Mutating a minibinder against a YbaB/EbfC family protein

The binder covers a largely helical surface of its target, a nucleoid-associated protein of the YbaB/EbfC family from unclassified Spirochaetota. Nonpolar side chains make up much of this surface, with charged and polar groups among them. The binder, 86 residues long, meets it with three helices. All structures and binding effects here are model predictions, and experiments might show something different.

Target sequence: MKMNPLDLLKNLNIEELKKKSDEMVSRLKEITVTGEAGSGFVKVTINGEFTIISIEYEDNDFIRNDIPTFRDLIILAQNDAVAKMRQEIQRKFSTNLIPGLF

Starting binder, the first lead: MSKAERLYKFFMEELEDLINRPPDEISEKEFLETVYAIMKAMVRAGRLDEEGLKYIIDALEEYKDLPVKEQAKKIAALLKEVYNNN

In silico complex, binder last:
């Protein structure tokens, strides 16, 4: 059966929309990516709500003796994670691999 | 910023990216799916009630015969209006 996507939206009510929103968020929470900086010295893992799950790093003298650089590497790793997550959500969204987005 | 607000902004950016594509690369299906994702984020943020939902759906019906790019521009403005006024 060929369905017009607009016809699917016409019958929505707020209660159904809330249920579908919960399903969307549940699926987004299951997606994780890891951003990196400093040739892998710092790694930040986030989920599909952009929540930080973990920050991992090599504990060495260079990082211990240069706190501003360590801070900058965390920022860069987080930015890398966000870029990767944006791509991952777009890929799953466009392939309809995340049930409950539509 | 709340998680729901972040999701709203993410999907609004997706809609803006779609608007900036060449017209022959803009899918009606992708446009409507993006609107649906935005509405799901709006209700989670407490920014969409039955009146707002009806307003959006009525506009989608009103604009349905326009080129998809034009539909998307009009609907993006409307979504921001509803979000900001609730």
């Amino acid at each position: 059966m060929k369905m017009n996507p607009l016809d699917l939206l016409k019958n929505l009510n707020i209660e159904e929309l809330k249920k579908k929103s919960d399903e969307m968020v549940s699926r987004l929470k299951e997606i994780t990516v890891t951003g990196e900086a400093g040739s892998g010295f710092v790694k930040v893992t986030i989920n599909g709500e952009f929540t930080i799950i973990s920050i991992e790093y090599e504990d060495n003298d260079f990082i211990r003796n240069d706190i501003p650089t360590f801070r900058d590497l965390i920022i860069l790793a987080q930015n890398d994670a966000v870029a990767k997550m944006r791509q991952e959500i777009q890929r799953k969204f466009s392939t309809n691999l995340i049930p409950g987005l539509f | 910023m709340s998680k729901a607000e972040r999701l709203y902004k993410f999907f609004m950016e997706e809609l803006e990216d779609l608007i900036n594509r060449p017209p022959d690369e803009i899918s009606e299906k992708e446009f409507l799916e993006t609107v649906y994702a935005i509405m799901k984020a709006m209700v989670r943020a407490g920014r969409l009630d039955e009146e707002g939902l009806k307003y959006i759906i009525d506009a989608l019906e009103e604009y349905k015969d326009l080129p998809v790019k034009e539909q998307a521009k009009k609907i993006a403005a409307l979504l921001k209006e509803v979000y900001n006024n609730n």

1. L32I+K40M+E50K. The binder's Leu32 rests on target Pro5, Leu6 and Leu9. Its Lys40 lies along target Leu17, Lys20, Ser21 and Met24, and its Glu50 hydrogen-bonds to the backbone of target Ile14. Predicted binding stays about where it was, so the lead is unchanged. Ile32 keeps the same partners, Met40 reaches target Ile98, and Lys50 makes little contact. New packing may offset the lost hydrogen bonds.

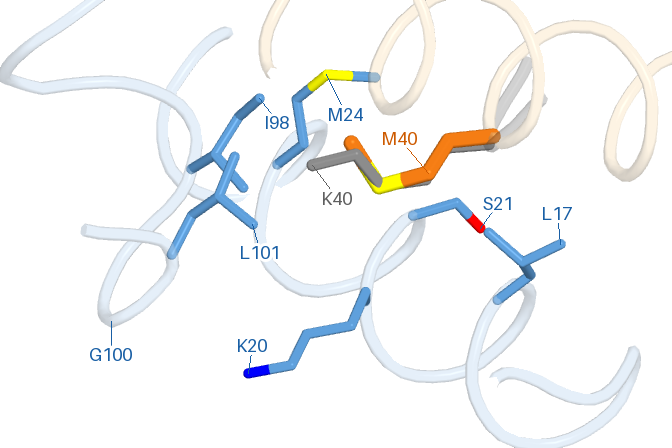
K40M near target Leu17, Lys20, Ser21 and Met24, with the old side chain gray, the new one orange and target residues blue. Here and below, any dashes link polar atoms that lie close in one sampled model; the text follows the consensus of the predictions, so the two can differ.

2. D49L. Asp49, in a binder loop, only grazes target Ile14. The mutation seems inconsequential for predicted binding and is not kept. Leu49 is just as peripheral, so its nonpolar side chain probably finds little to cover.

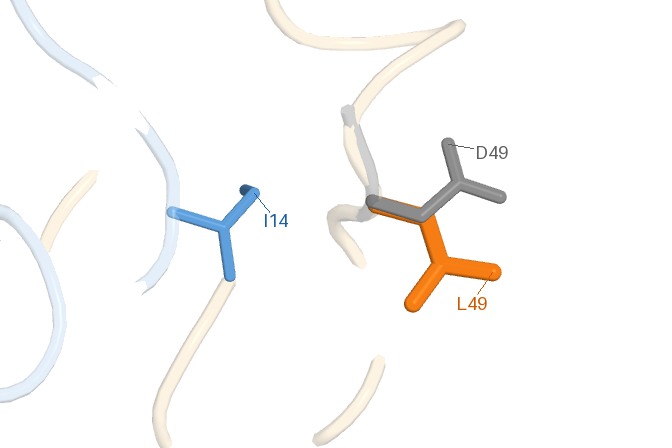
D49L beside target Ile14.

3. E14L+K40E+E50R. The binder's Glu14, in helix 1, forms a salt bridge with target Arg86 and a hydrogen bond with Gln90. Lys40 and Glu50 sit as in variant 1. These mutations push predicted binding sharply downward and are discarded. No reliable pose emerges, so contacts cannot explain the loss. Removing Glu14's polar bonds and placing a carboxylate near target Leu17 and Met24 are both plausible causes.

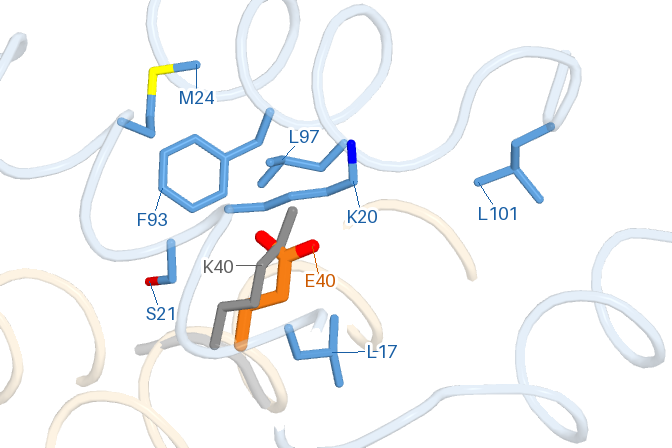
K40E with target Leu17, Lys20, Ser21 and Met24.

4. K40E+E50A+I57V. Besides the same two binder residues at 40 and 50, this changes Ile57, which lies against target Leu9 and Lys10. The target is expected to be bound far less well than by the current lead, which stays. Again the placement is uncertain. K40E is common to this variant and the last, suggesting that the site disfavors an acid, although the mutation is never tested alone.

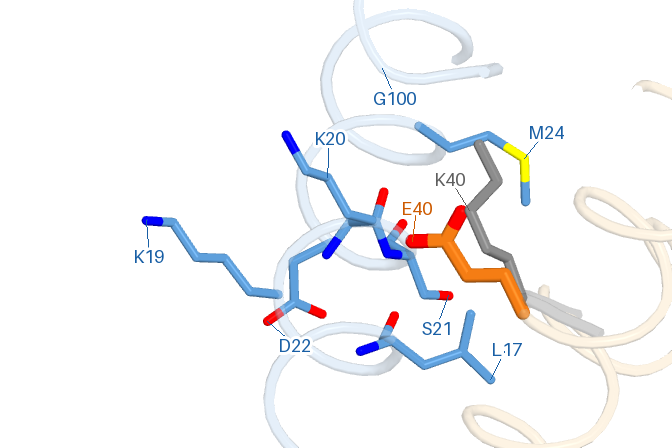
K40E laid onto the earlier design's pose, near target Lys20, Ser21, Asp22 and Met24.

5. E13M. The binder's Glu13 makes a salt bridge with target Arg86. Modelled binding is on par with that of the current lead, which is retained. Met13 hardly reaches the arginine, so this bridge appears dispensable, perhaps because the binder's Glu14 and Asp17 also pair with it.

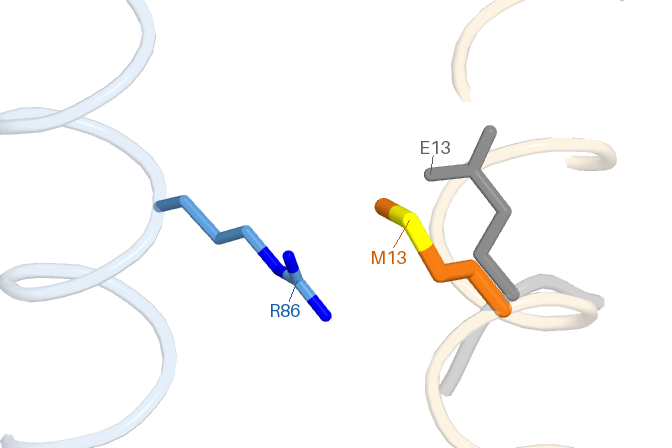
E13M beside target Arg86.

6. K29W+L32I+K40V. All three sites are in binder helix 2: Lys29 skims target Pro5, Leu32 covers Pro5, Leu6 and Leu9, and Lys40 lies by Ser21 and Met24. The variant is predicted to bind about as tightly as the current lead and is not adopted. Trp29 meets target Pro5, Leu8 and Phe102, while Val40 keeps some packing but loses the lysine's hydrogen bonds. Gains and losses may cancel.

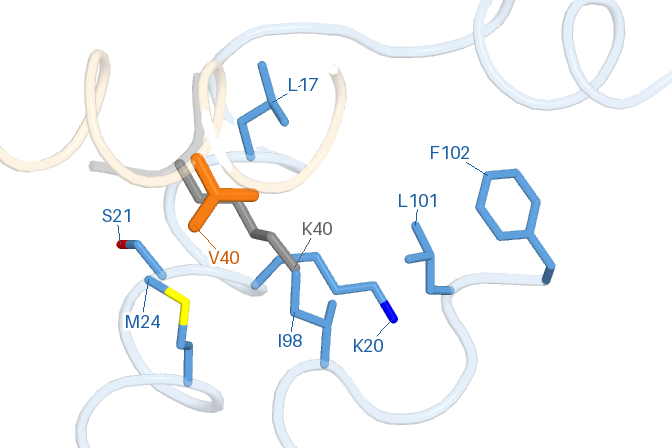
K40V with target Leu17, Lys20, Ser21 and Met24.

7. L32I+E33M+R44Y. The binder's Leu32 again changes against target Pro5, Leu6 and Leu9. Its Glu33 scarcely reaches target Phe93 and Phe102, and its Arg44 pairs with target Asp22 and touches Val25. Predicted binding gets better, and this variant becomes the lead. Ile32 keeps its contacts, Met33 settles on Phe93, and Tyr44 covers Val25 and hydrogen-bonds to target Glu49. Since L32I also appears in two neutral variants, the other mutations are likelier contributors, though neither is isolated.

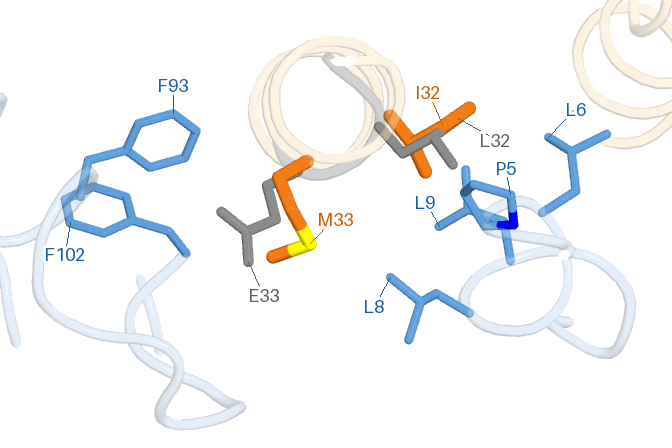
L32I and E33M with target Pro5, Leu6, Leu9, Phe93 and Phe102.

8. L7F+E28F+L53W. The binder's Leu7 touches target Leu28 and Glu49, its Glu28 touches target Pro5, and its Leu53 nestles among target Leu12, Asn13, Ile14 and Leu17. The combination proves highly unfavorable to predicted binding and is dropped. With no dependable pose, the cause is unresolved, but the large aromatic rings may crowd sites that suit smaller side chains.

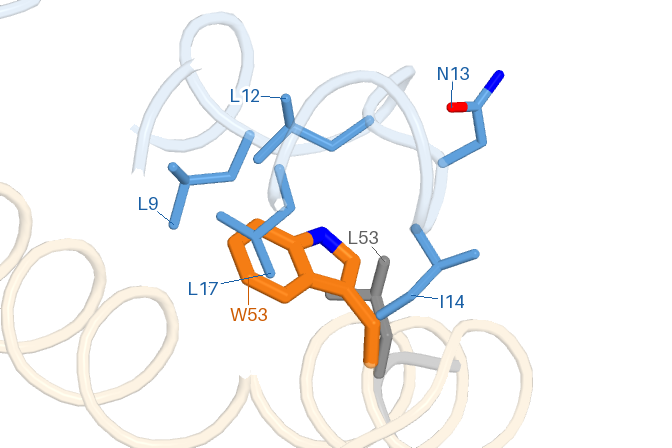
L53W laid onto the earlier design's pose, among target Leu12, Asn13, Ile14 and Leu17.

9. E50L. The binder's Glu50, in helix 3, touches target Ile14 and hydrogen-bonds to its backbone. The mutation moves computed binding little in either direction, and the lead stands. Leu50 keeps the contact without the hydrogen bond, which therefore seems to matter little.

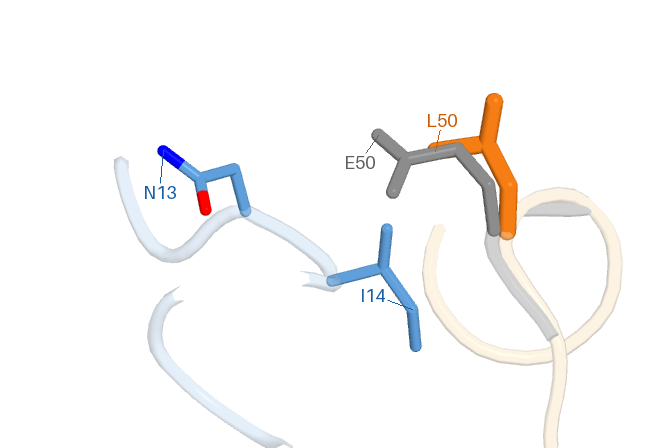
E50L near target Asn13 and Ile14.

10. E13L+E14D+E28I. In the current lead, Glu13 pairs with target Arg86, Glu14 touches and hydrogen-bonds to target Gln90, and Glu28 rests on target Pro5. The target is predicted to be bound less well, so the variant is set aside. Leu13 lies against Arg86 and Ile28 against Pro5. Asp14 bonds to both Arg86 and Gln90 but no longer packs against the glutamine. Its shorter reach may matter, yet the contacts offer no clear explanation.

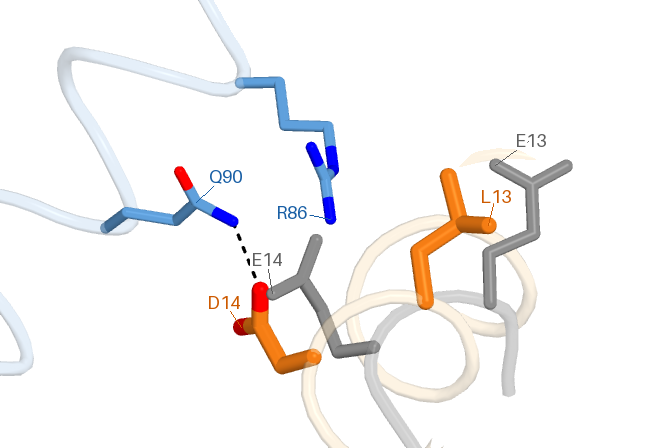
E13L and E14D with target Arg86 and Gln90.

11. K3P. Lys3, at the start of binder helix 1, lies against target Glu49. Modelled binding is stronger than that of the current lead, and the mutation is carried forward. Pro3 keeps the contact, while the binder's Arg6 gains a hydrogen bond to target Thr51 and its Lys29 reaches target Leu97. Proline fits well in a helix's first turn and may steady this end against the target loop.

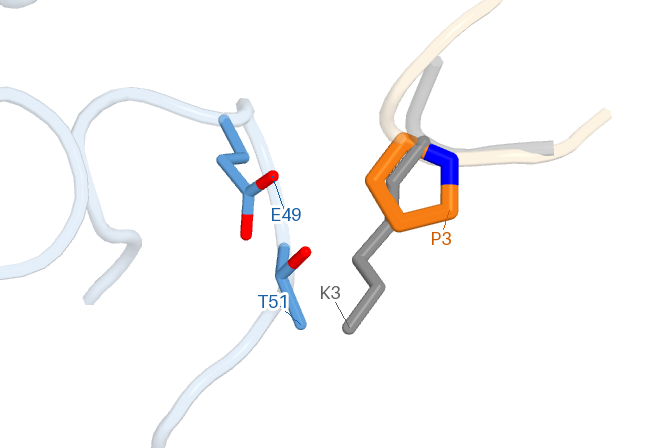
K3P near target Glu49 and Thr51.

12. K29E. The binder's Lys29 now touches target Leu97. The variant is expected to bind about as tightly as the current lead, which remains in place. Glu29 gives up that contact and only brushes target Pro5. Tolerance of a charge reversal suggests that this position contributes little.

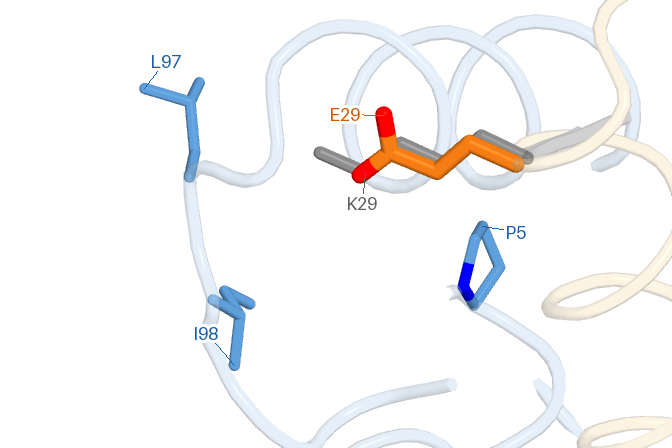
K29E with target Pro5, Leu97 and Ile98.

13. L7V+K29E+K40L. The binder's Leu7 touches target Leu28, Glu49 and Phe50, and its Lys29 touches target Leu97. Its Lys40 lies along target Lys20, Ser21, Met24 and Phe102, hydrogen-bonding to the last one's backbone. Predicted binding improves, and all three mutations enter the lead. Val7 keeps Leu28 and Glu49, Glu29 meets Phe102, and Leu40 adds target Leu17 while keeping a backbone hydrogen bond to Ser21. The binder's Tyr36 gains target Ile98, Leu101 and a hydrogen bond to the Pro99 backbone. K29E alone is neutral, so better nonpolar fit at 7 or 40 is the likelier explanation.

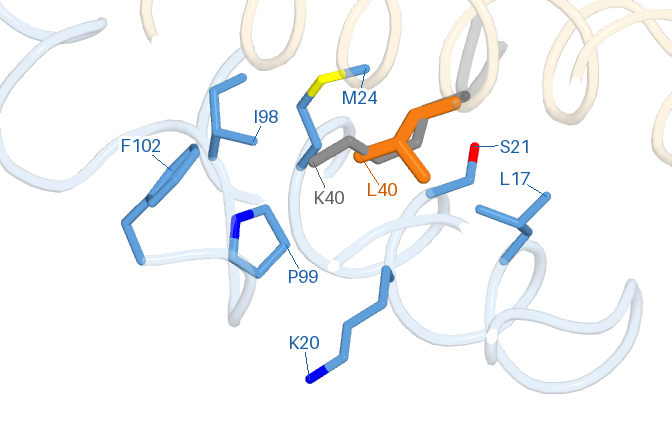
K40L with target Leu17, Lys20, Ser21, Met24 and Phe102.

14. F10N+E29M+Y36R. The binder's Phe10 sits among target Phe50, Arg86 and Ile89, and its Glu29 touches target Phe102. Its Tyr36 contacts target Leu9, Leu12, Leu17, Ile98 and Leu101. The variant appears unfavorable to predicted binding and is not kept. Asn10 loses Ile89, Met29 makes little contact, and Arg36 trades the tyrosine's packing for a backbone hydrogen bond and a position near the like-charged target Lys20. The binder's Glu14 also loses its partners. Removing two aromatic rings from nonpolar sites probably accounts for the decline.

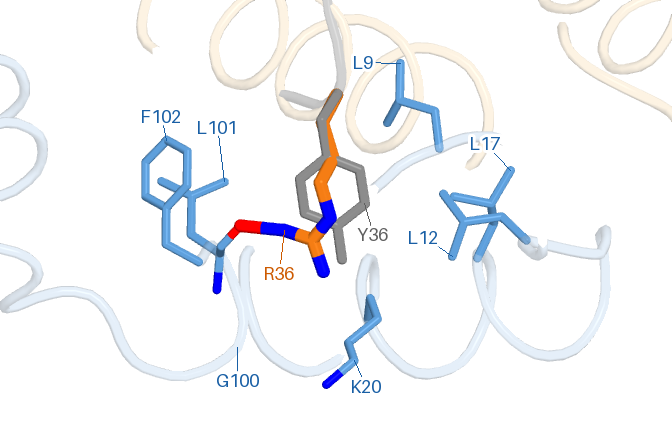
Y36R with target Leu9, Leu12, Leu17, Lys20 and Leu101.

15. A37P. Ala37, within binder helix 2, touches target Phe93. Computed binding barely shifts, and the lead is unchanged. Pro37 adds target Ile98, but the binder's Tyr36 loses target Leu17. That loss, or the strain of a mid-helix proline, may offset the new contact.

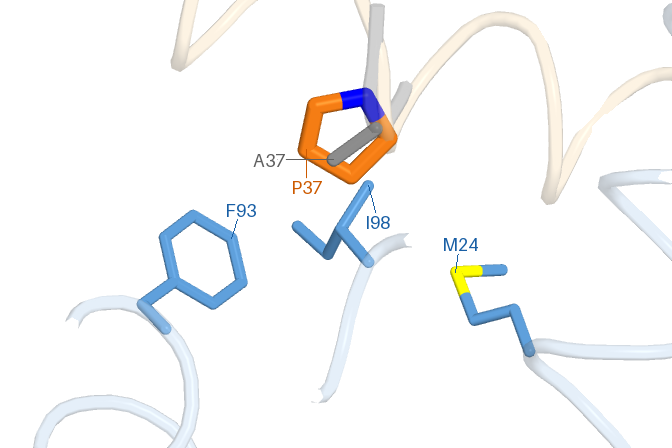
A37P with target Met24, Phe93 and Ile98.

16. P3D+E13D+A41T. The binder's Pro3 rests on target Glu49, its Glu13 pairs with target Arg86, and its Ala41 just reaches target Met24. The target is expected to be bound less well, and the current lead is retained. Asp3 hydrogen-bonds to target Thr51 but brings a negative charge close to Glu49. Asp13 loses the salt bridge, and Thr41 stays marginal. Since that bridge appears dispensable in variant 5, repulsion and loss of the proline are the main suspects.

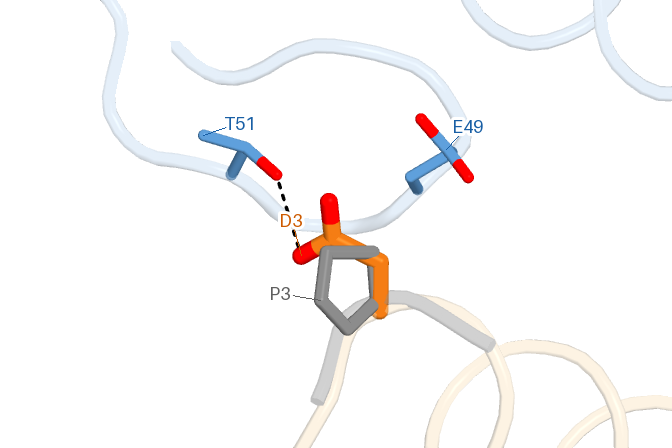
P3D near target Glu49 and Thr51.

17. R6M+F10Y+A41L. The binder's Arg6 hydrogen-bonds to target Thr51 and the backbone of target Glu49 and Phe50. Its Phe10 contacts target Phe50, Arg86 and Ile89, and its Ala41 is at the edge of target Met24. Modelled binding is much weaker than that of the current lead, and the variant is dropped. Met6 retains only packing on Phe50. Tyr10 adds a hydrogen bond to the Arg86 backbone and Leu41 covers Met24, but the binder's Glu14 loses its bonds to target Arg86 and Gln90. The lost polar bonds plausibly outweigh the new contacts.

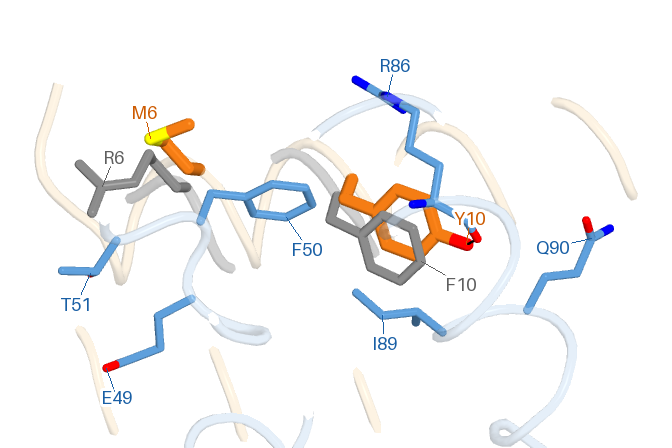
R6M and F10Y with target Glu49, Phe50, Thr51, Arg86, Ile89 and Gln90.

The best design overall is variant 13, which carries K3P+L7V+K29E+L32I+E33M+K40L+R44Y. It is predicted to bind far better than the starting design, and its interface is modelled with confidence.

Final binder: MSPAERVYKFFMEELEDLINRPPDEISEEEFIMTVYAIMLAMVYAGRLDEEGLKYIIDALEEYKDLPVKEQAKKIAALLKEVYNNN

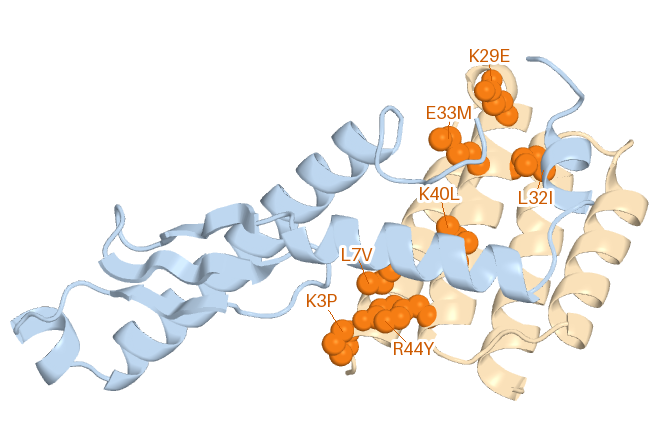
The whole final complex, with the target pale blue, the binder pale orange and side chains that differ from the start shown as orange spheres.

For this target, the predictions favor a nonpolar face on binder helix 2: an aliphatic residue at 32 against target Pro5, Leu6 and Leu9, methionine at 33 against Phe93, tyrosine at 36 among the target's leucines, leucine at 40 between Leu17 and Met24, and tyrosine at 44 by Val25 and Glu49. On helix 1 they favor proline at 3, a modest aliphatic residue at 7 and phenylalanine at 10, with Arg6 bonding to the target's Glu49–Thr51 loop and Glu14 to target Arg86 and Gln90. Binder positions 13, 29, 49 and 50 tolerate at least some single substitutions.

The predictions argue against acids at binder positions 3 and 40, arginine at 36, bulky aromatic rings introduced together at 7, 28 and 53, and changes that break the hydrogen bonds of Arg6 or Glu14. Apart from the benefit of Pro3 and the tolerated single substitutions, these preferences are inferred from mutations made in combination.